An arginine stands beside a cluster of acidic side chains on a helix of the target, an MmcQ/YjbR family DNA-binding protein from a Gemmatimonadota bacterium. A neighbouring helix offers a largely nonpolar face, and a nanobody spans the two. All structures here are models of the complex, and every binding outcome is predicted from them rather than measured.

Target sequence: MPPSALTHDDVRRLARAFPEVHEGAHMGHADLRVRDKIFASLPDDPAVVSMKIAPVNLDVLVRSDPETFRDVWGGRWVEVRLASVTRDTLRDLLEDAWRMTAPASLVNATRSDTPSVAATSERSLSH

Starting nanobody: QVQLQESGGGLVQAGGSLRLSCTYSGQNAYYANAGWFRQAPGKERETVATILRIGSITQYADAVKGRFTISRDNAKDTVYLEMNSLKPEDTAVYYCASYEYVGGGRFERNWGQGTQVTVSS

Folding the sequences together gives this model.
């Protein structure tokens, strides 16, 4: 059987690997936040997800794979088609979006490349 | 406080090959976009090749397409530039550079010290 396309639940699971990720809603659509700032949007169309991106990276992605990556939000967000993106690429996109959005202190506190799931890791040993 | 160290430069005859390495310390190279740049005597520094963290997407200057290959090994915190079919025009100091997002909408860019590549005819 062919592998299944990635879903919004896959997006949620991947994003939860980053510190302090929470799901919210804006104008009736789910979104993903860190410290209450949105870094990814889960629209009604289950085939796509959008997330923050540096404009120079967006340009590179759109030129290299326009069927998967689109600039439909004025150059600061990438729209990603879930049927054609790989899981590893999706994880990297979400991580960049999180790193752009999280405060510097939180980004700097990450000591390993296996971050805890957000929100309830309260007792995390200071480090 | 990322530190970048290039190695692998040297003297080589035209048509030869070299492999440059750029090793990161201070932070995990996995989180950085990377690139190789070069500066010939009397010229401005120019982009040679870049590799994005996302999807390991590569871009090359026209003058090196088909001859040079950028790659990365995240387990070794190292970015490579394989240079084949070298020409005297490739003679330059080669620098690696990186950037990563450090939060708050900001990024840091870091440069190595450079490694000399000299291609004799």
């Amino acid at each position: 059987m062919p592998p299944s396309a990635l879903t919004h639940d896959d997006v949620r699971r991947l994003a939860r690997a980053f510190p302090e990720v929470h799901e919210g809603a804006h104008m009736g659509h789910a979104d993903l936040r860190v410290r209450d700032k949105i870094f990814a949007s889960l629209p009604d169309d289950p085939a796509v997800v959008s997330m923050k991106i540096a404009p120079v990276n967006l340009d590179v992605l759109v030129r290299s794979d326009p069927e998967t990556f689109r600039d439909v939000w004025g150059g600061r967000w990438v729209e990603v088609r879930l049927a054609s993106v790989t899981r590893d690429t999706l994880r990297d996109l979400l991580e960049d979006a999180w790193r752009m959005t999280a405060p510097a202190s939180l980004v700097n506190a990450t000591r390993s490349d296996t971050p805890s799931v957000a929100a309830t890791s309260e007792r995390s040993l200071s480090h | 406080q990322v530190q970048l160290q290039e190695s692998g430069g040297g003297l080589v005859q035209a048509g030869g090959s070299l492999r440059l390495s750029c090793t990161y310390s201070g932070q995990n190279a996995y989180y950085a976009n990377a690139g190789w740049f070069r500066q010939a005597p009397g010229k401005e520094r120019e982009t040679v090749a870049t590799i994005l963290r996302i999807g390991s997407i590569t871009q090359y200057a026209d003058a090196v397409k088909g001859r040079f290959t950028i790659s990365r090994d995240n387990a070794k915190d190292t970015v490579y530039l394989e240079m084949n079919s070298l020409k005297p025009e490739d003679t330059a100091v080669y620098y690696c550079a990186s950037y990563e997002y450090v939060g708050g909408g900001r990024f840091e860019r870091n440069w190595g010290q450079g490694t000399q590549v000299t291609v004799s005819s």

Residues are numbered sequentially along each chain, without an antibody scheme. In the binder's CDR2, R53 forms salt bridges with target D92, E95 and D96, while I54 rests against target D92 and L93. Binder L52, I57 and Q59 gather around target V60. In CDR3, Y101 hydrogen-bonds to target N57, and G103, G104 and G105 pair with the backbone of target R99, A102 and M100, respectively. Each mutant is made from the incumbent, the best design so far, and compared with it.

## Mutant 1

Y99→R and V102→T, both in CDR3, leave predicted binding about unchanged. Old and new side chains alike only graze the target, position 99 at target V56 and position 102 at target R99, A104 and V107. The pose shifts and binder Y30 and Y101 gain hydrogen bonds, but the starting design remains the incumbent.

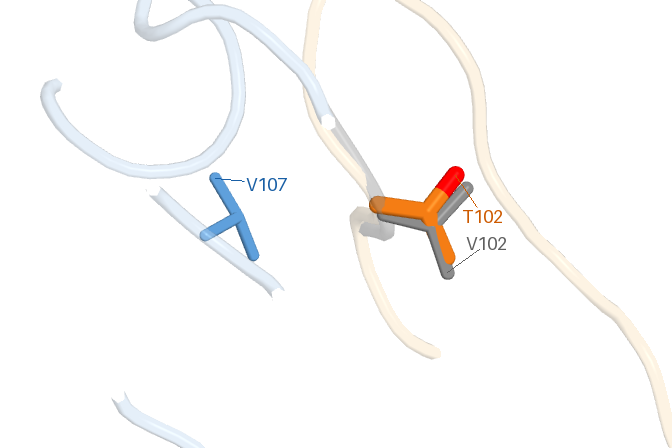
V102→T beside target V107, with the old side chain gray, the new one orange and the target residue blue. Dashes in these pictures mark polar contacts in a single prediction; a bond that most other predictions lack is treated as absent in the text.

## Mutant 2

With Y31→H in CDR1 and I54→M in CDR2, predicted affinity is lower. The histidine merely brushes target E95 and R99, and the methionine keeps target D92 but gives up L93. As the pose shifts, binder L52 and I57 leave target V60, so poorer nonpolar packing is a plausible cause.

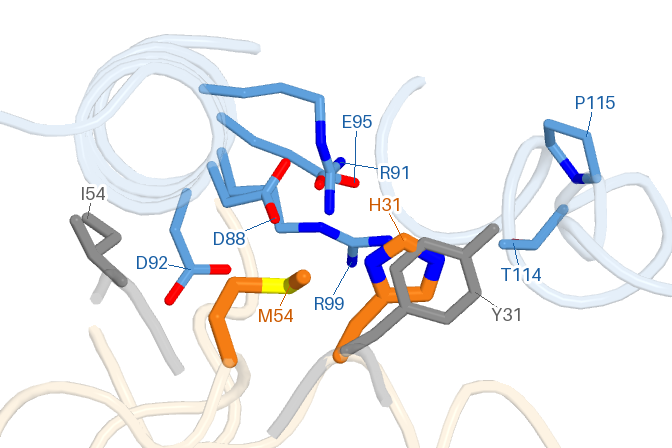
I54→M and Y31→H near target D92, E95 and R99, with the old binder laid onto the new pose.

## Mutant 3

Replacing adjacent CDR1 tyrosines, Y30→H and Y31→E, greatly reduces predicted binding. No reliable pose emerges. Binder Y30 only skims target E95 in the incumbent and Y31 has no steady partner, so lost contacts explain little. The glutamate may be repelled by the target's acidic cluster.

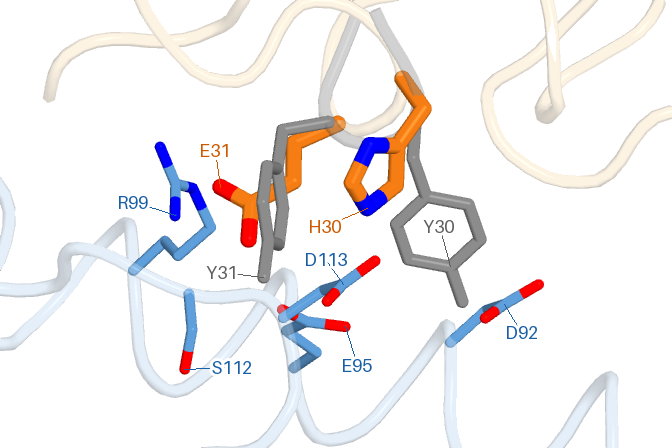
Y30→H and Y31→E laid onto the earlier pose, near target D92, E95 and R99.

## Mutant 4

I54→K and I57→D make predicted affinity far lower. The binder cannot be placed with confidence. In the incumbent, these CDR2 isoleucines cover a patch that includes target V60, L61 and L93, where charged groups would probably pay heavily for shedding their water.

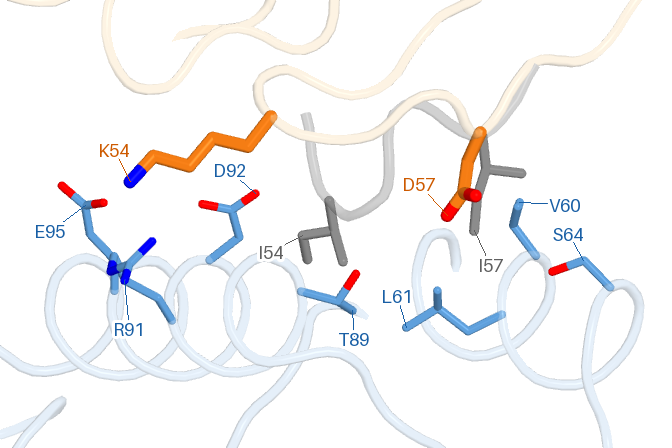
I54→K and I57→D laid onto the earlier pose, near target V60, L61 and D92.

## Mutant 5

I54→A and Y101→E improve predicted binding, and both are carried forward. The alanine still meets target D92 and L93. The glutamate finds no steady partner, surrendering the tyrosine's hydrogen bond to target N57 and its packing against target A54, D96, R99 and M100.

The benefit may come from a shift in pose, in which binder N28 bonds to target R99, binder Y99 meets target V56, and binder F107 meets target A54. Neither mutation can be credited alone.

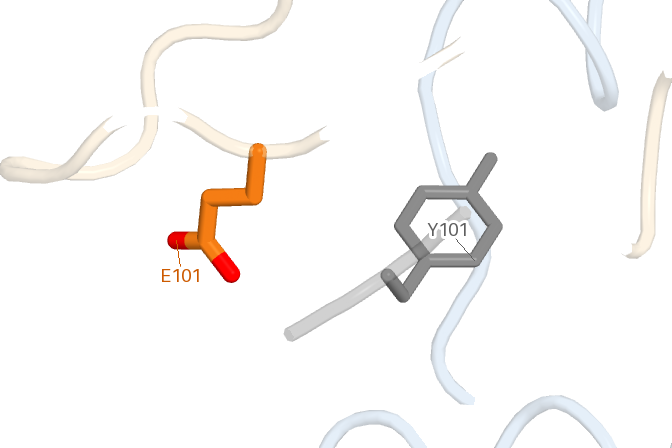
Y101→E, with the old binder laid onto the new pose and no target residue close enough to draw.

## Mutant 6

After Y30→L and R109→K, predicted binding is sharply reduced. In the new incumbent, binder Y30 lies against target E95 and R99 and hydrogen-bonds to D96. Leucine, lacking both ring and hydroxyl, keeps none of this, and binder F107 also loses packing. Position 109 in CDR3 has no steady contact either way, which points to the tyrosine as the likelier loss.

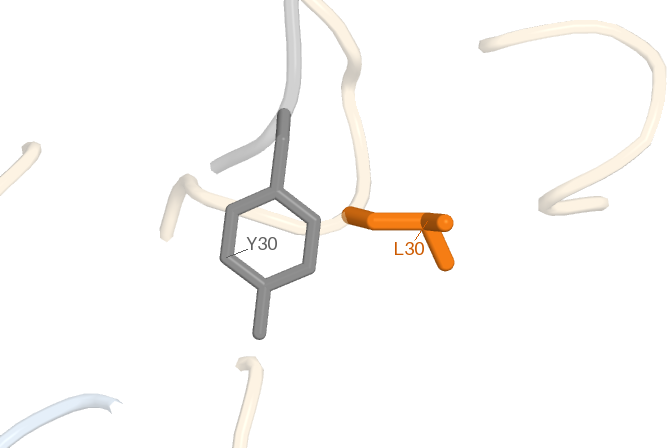
Y30→L, with the old binder laid onto the new pose and no target residue within drawing range.

## Mutant 7

Predicted affinity is higher with A34→L and I57→T, and this mutant becomes the incumbent. The smaller threonine trades target V60 and S64 for L61. Position 34 in CDR1 makes no steady target contact before or after, so any contribution is presumably indirect. Binder Y31 gains a hydrogen bond to target E95 and binder Q27 reaches target R111, while binder Y30 and N33 lose their bonds to target D96 and N57.

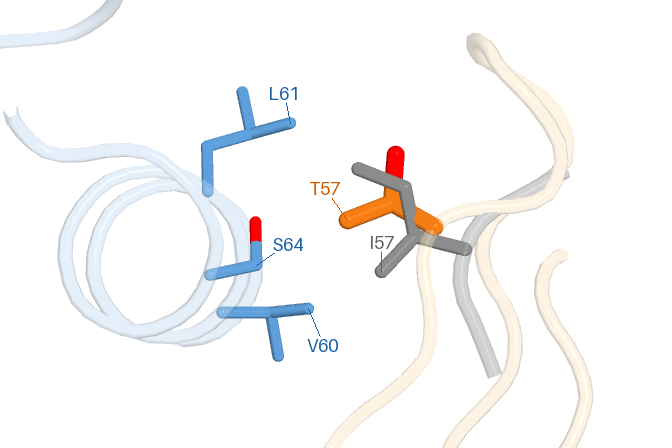
I57→T beside target V60, L61 and S64.

## Mutant 8

A54→R with G103→D gives much lower predicted affinity. The model settles on no dependable pose. Arginine puts a long, charged chain where alanine touches target L93, and aspartate replaces a glycine bonded to the backbone of target R99. Either could disrupt the fit.

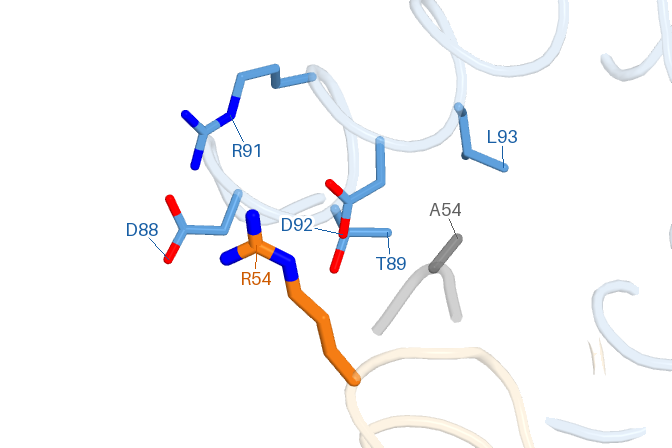
A54→R laid onto the earlier pose, near target R91, D92 and L93.

## Mutant 9

A54→I and G104→A reduce predicted binding. The isoleucine extends beyond target L93 to N57, L61, D92 and D96, but position 104 loses its backbone bond to target A102. In the shifted pose, binder T50 and Q59 also leave target V60 and R63, respectively. These losses appear to outweigh the broader packing.

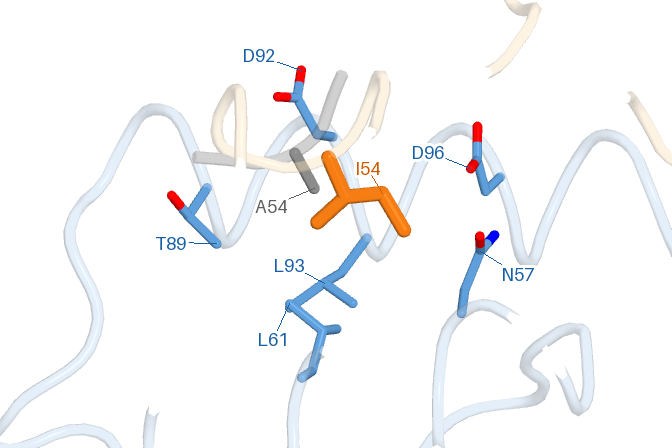
A54→I among target N57, L61, D92, L93 and D96.

## Mutant 10

Restoring the original isoleucines, A54→I and T57→I, lowers predicted affinity. Position 54 adds contact with target D96, and position 57 moves from target L61 to V60. Binder T50 and Q59 again lose their contacts with target V60 and R63, suggesting that isoleucine at 54 unsettles the rest of CDR2 in this background.

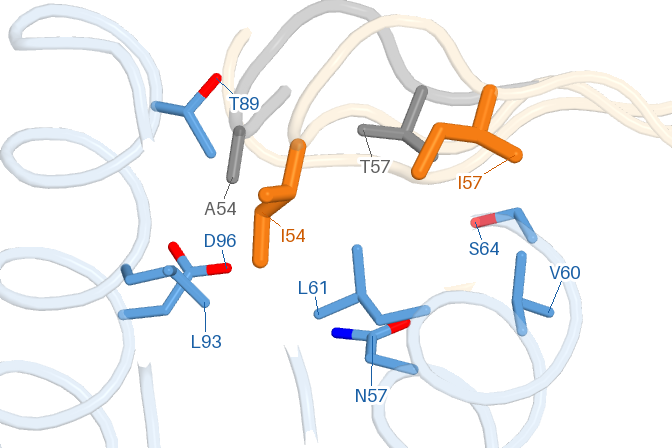
A54→I and T57→I near target V60, L61, L93 and D96.

## Mutant 11

The CDR3 pair Y99→E and G104→A leaves predicted binding greatly reduced. No trustworthy pose is found. In the incumbent, binder Y99 lies across target A54, V56 and N57, an uncharged surface that probably suits a carboxylate poorly. The alanine may again cost the backbone bond to target A102.

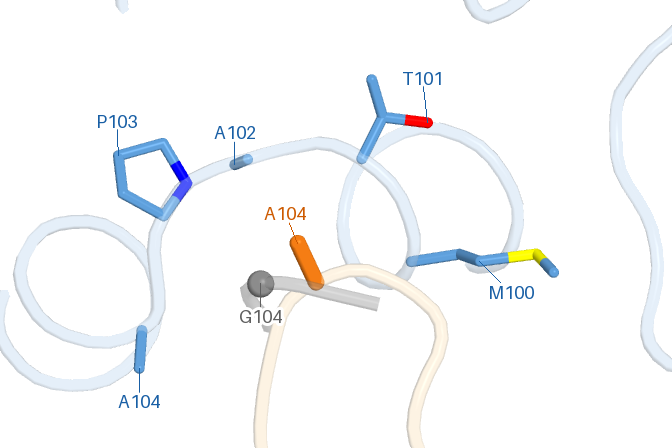
G104→A laid onto the earlier pose, near target M100, A102 and P103.

## Mutant 12

With R53→Y and G103→E, predicted affinity is far lower. The binder adopts a different pose, in which the tyrosine leans on target R99 and the salt bridges to target D92, E95 and D96 are gone. Position 103 also loses its backbone bond to target R99. Charge pairing and backbone pairing disappear together, so their shares cannot be separated.

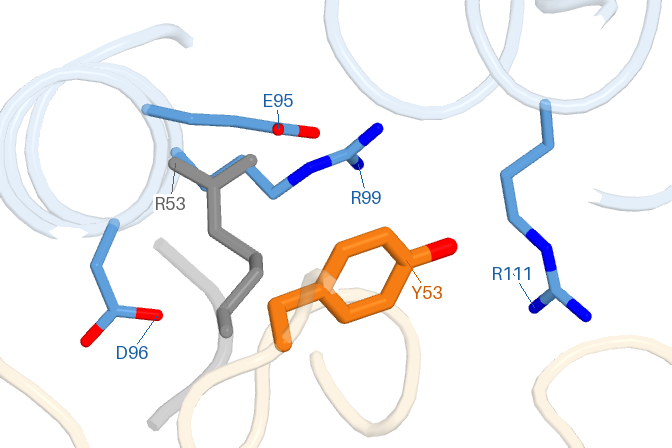
R53→Y near target E95, D96 and R99, with the old binder laid onto the new pose.

## Mutant 13

Y31→I and G55→M strongly reduce predicted binding. Isoleucine retains neither the tyrosine's hydrogen bond to target E95 nor its packing against E95 and R99. The CDR2 methionine settles against target T89, but binder E101 and G103 lose their backbone bonds to target R99. The disturbance thus seems to spread into CDR3.

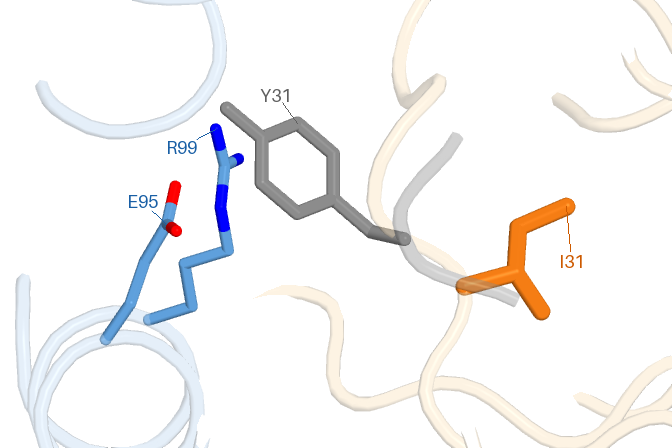
Y31→I beside target E95 and R99.

## Mutant 14

For A54→S and G103→L, predicted affinity is much lower. The pose is too uncertain to interpret. Serine brings a hydroxyl toward nonpolar target L93, but suspicion also falls on the leucine, since every mutant lacking binder G103 fares badly. Glycine may allow a backbone shape that other residues resist.

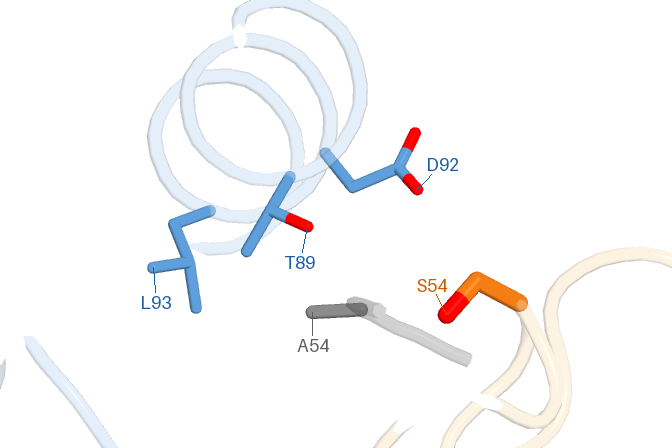
A54→S laid onto the earlier pose, near target T89, D92 and L93.

## Mutant 15

T58→F and Q59→S, both in CDR2, bring a large reduction in predicted binding. Phenylalanine, like threonine, only skims target V60 and S64. Serine appears too short to reproduce the glutamine's packing against target V60 and R63. New salt bridges from binder E100 to target R99 and R111 do not compensate.

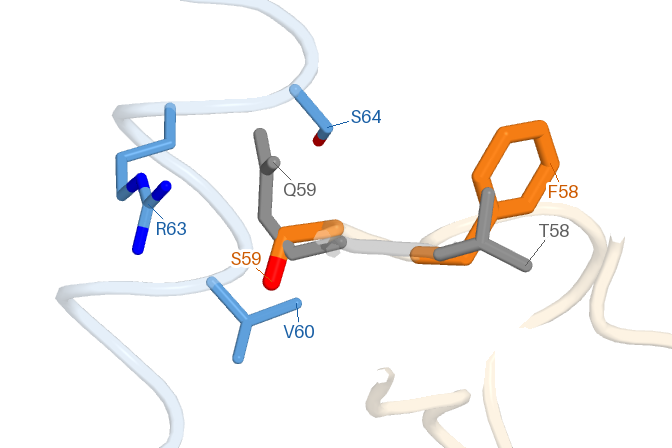
Q59→S and T58→F beside target V60, R63 and S64.

## Mutant 16

G55→A and Y99→I yield far lower predicted affinity. The alanine meets target T89, but the isoleucine loses the tyrosine's hold on target A54, V56 and N57. The pose shifts, and binder T50 leaves target V60. Nonpolar character alone seems insufficient at position 99, where a ring's reach may matter.

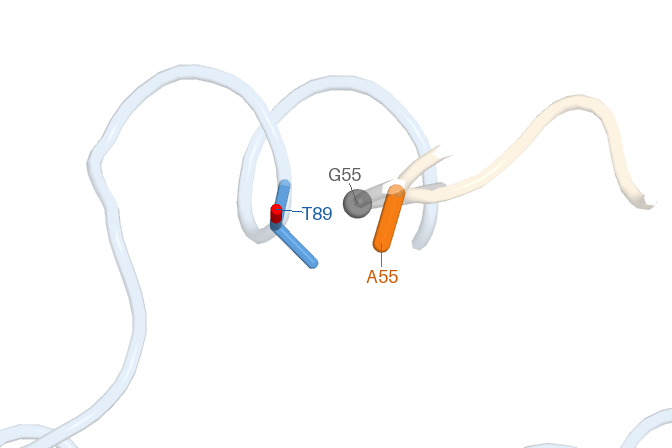
G55→A beside target T89.

## Mutant 17

A54→Y and Y99→W improve predicted binding, and both are kept. The tyrosine packs against target N57, L61, D92, L93 and D96, as isoleucine does in mutant 9, but also hydrogen-bonds to N57 and D96. A ring tipped with a hydroxyl plausibly suits this partly polar surface. At position 99, tryptophan exchanges the earlier packing for a hydrogen bond to target N57. The pose shifts, and binder Y30 gains bonds to target D92 and E95. The improvement belongs to the pair.

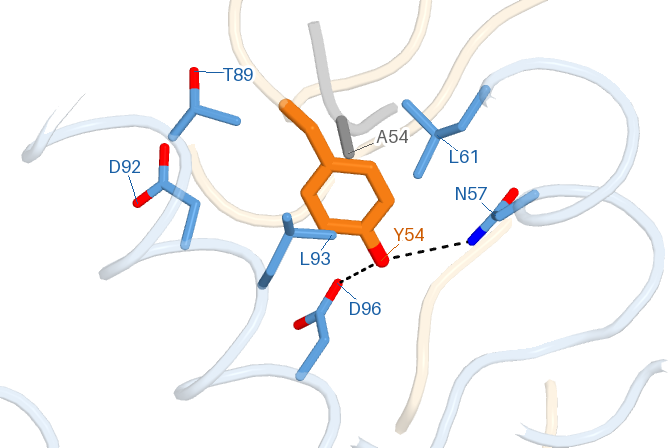
A54→Y among target N57, L61, D92, L93 and D96.

## What the target favors

Mutant 17 is the best design overall, with far higher predicted affinity than the start and a confidently modelled interface. Its net mutations are A34→L, I54→Y, I57→T, Y99→W and Y101→E.

Final sequence: QVQLQESGGGLVQAGGSLRLSCTYSGQNAYYANLGWFRQAPGKERETVATILRYGSTTQYADAVKGRFTISRDNAKDTVYLEMNSLKPEDTAVYYCASWEEVGGGRFERNWGQGTQVTVSS

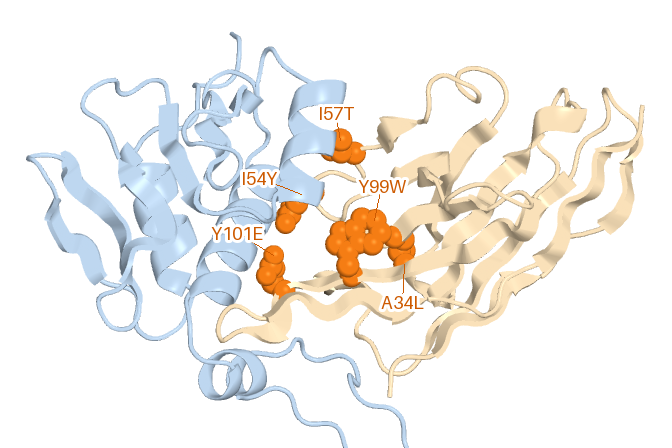
The whole final complex, with the target pale blue, the binder pale orange and side chains that differ from the start as orange spheres.

The predictions favor a binder that answers target D92, E95 and D96 with arginine at 53 and hydrogen-bonding tyrosines at 30, 31 and 54. Around target N57, V60 and L61, they favor uncharged packing from binder T50, L52, T57 and Q59, with an aromatic residue at 99. They also favor glycines at binder 103 to 105, pairing with the target's backbone, although G105 is never varied.

Because the mutations come in pairs, these preferences remain inferences. The predictions argue against charge at binder 54 or 57, aliphatic replacements for the CDR1 tyrosines at 30 and 31, a short side chain at 59, loss of R53, and any side chain at 103 or 104. Added bulk appears most useful where it brings hydrogen bonds and leaves the neighbouring contacts in place.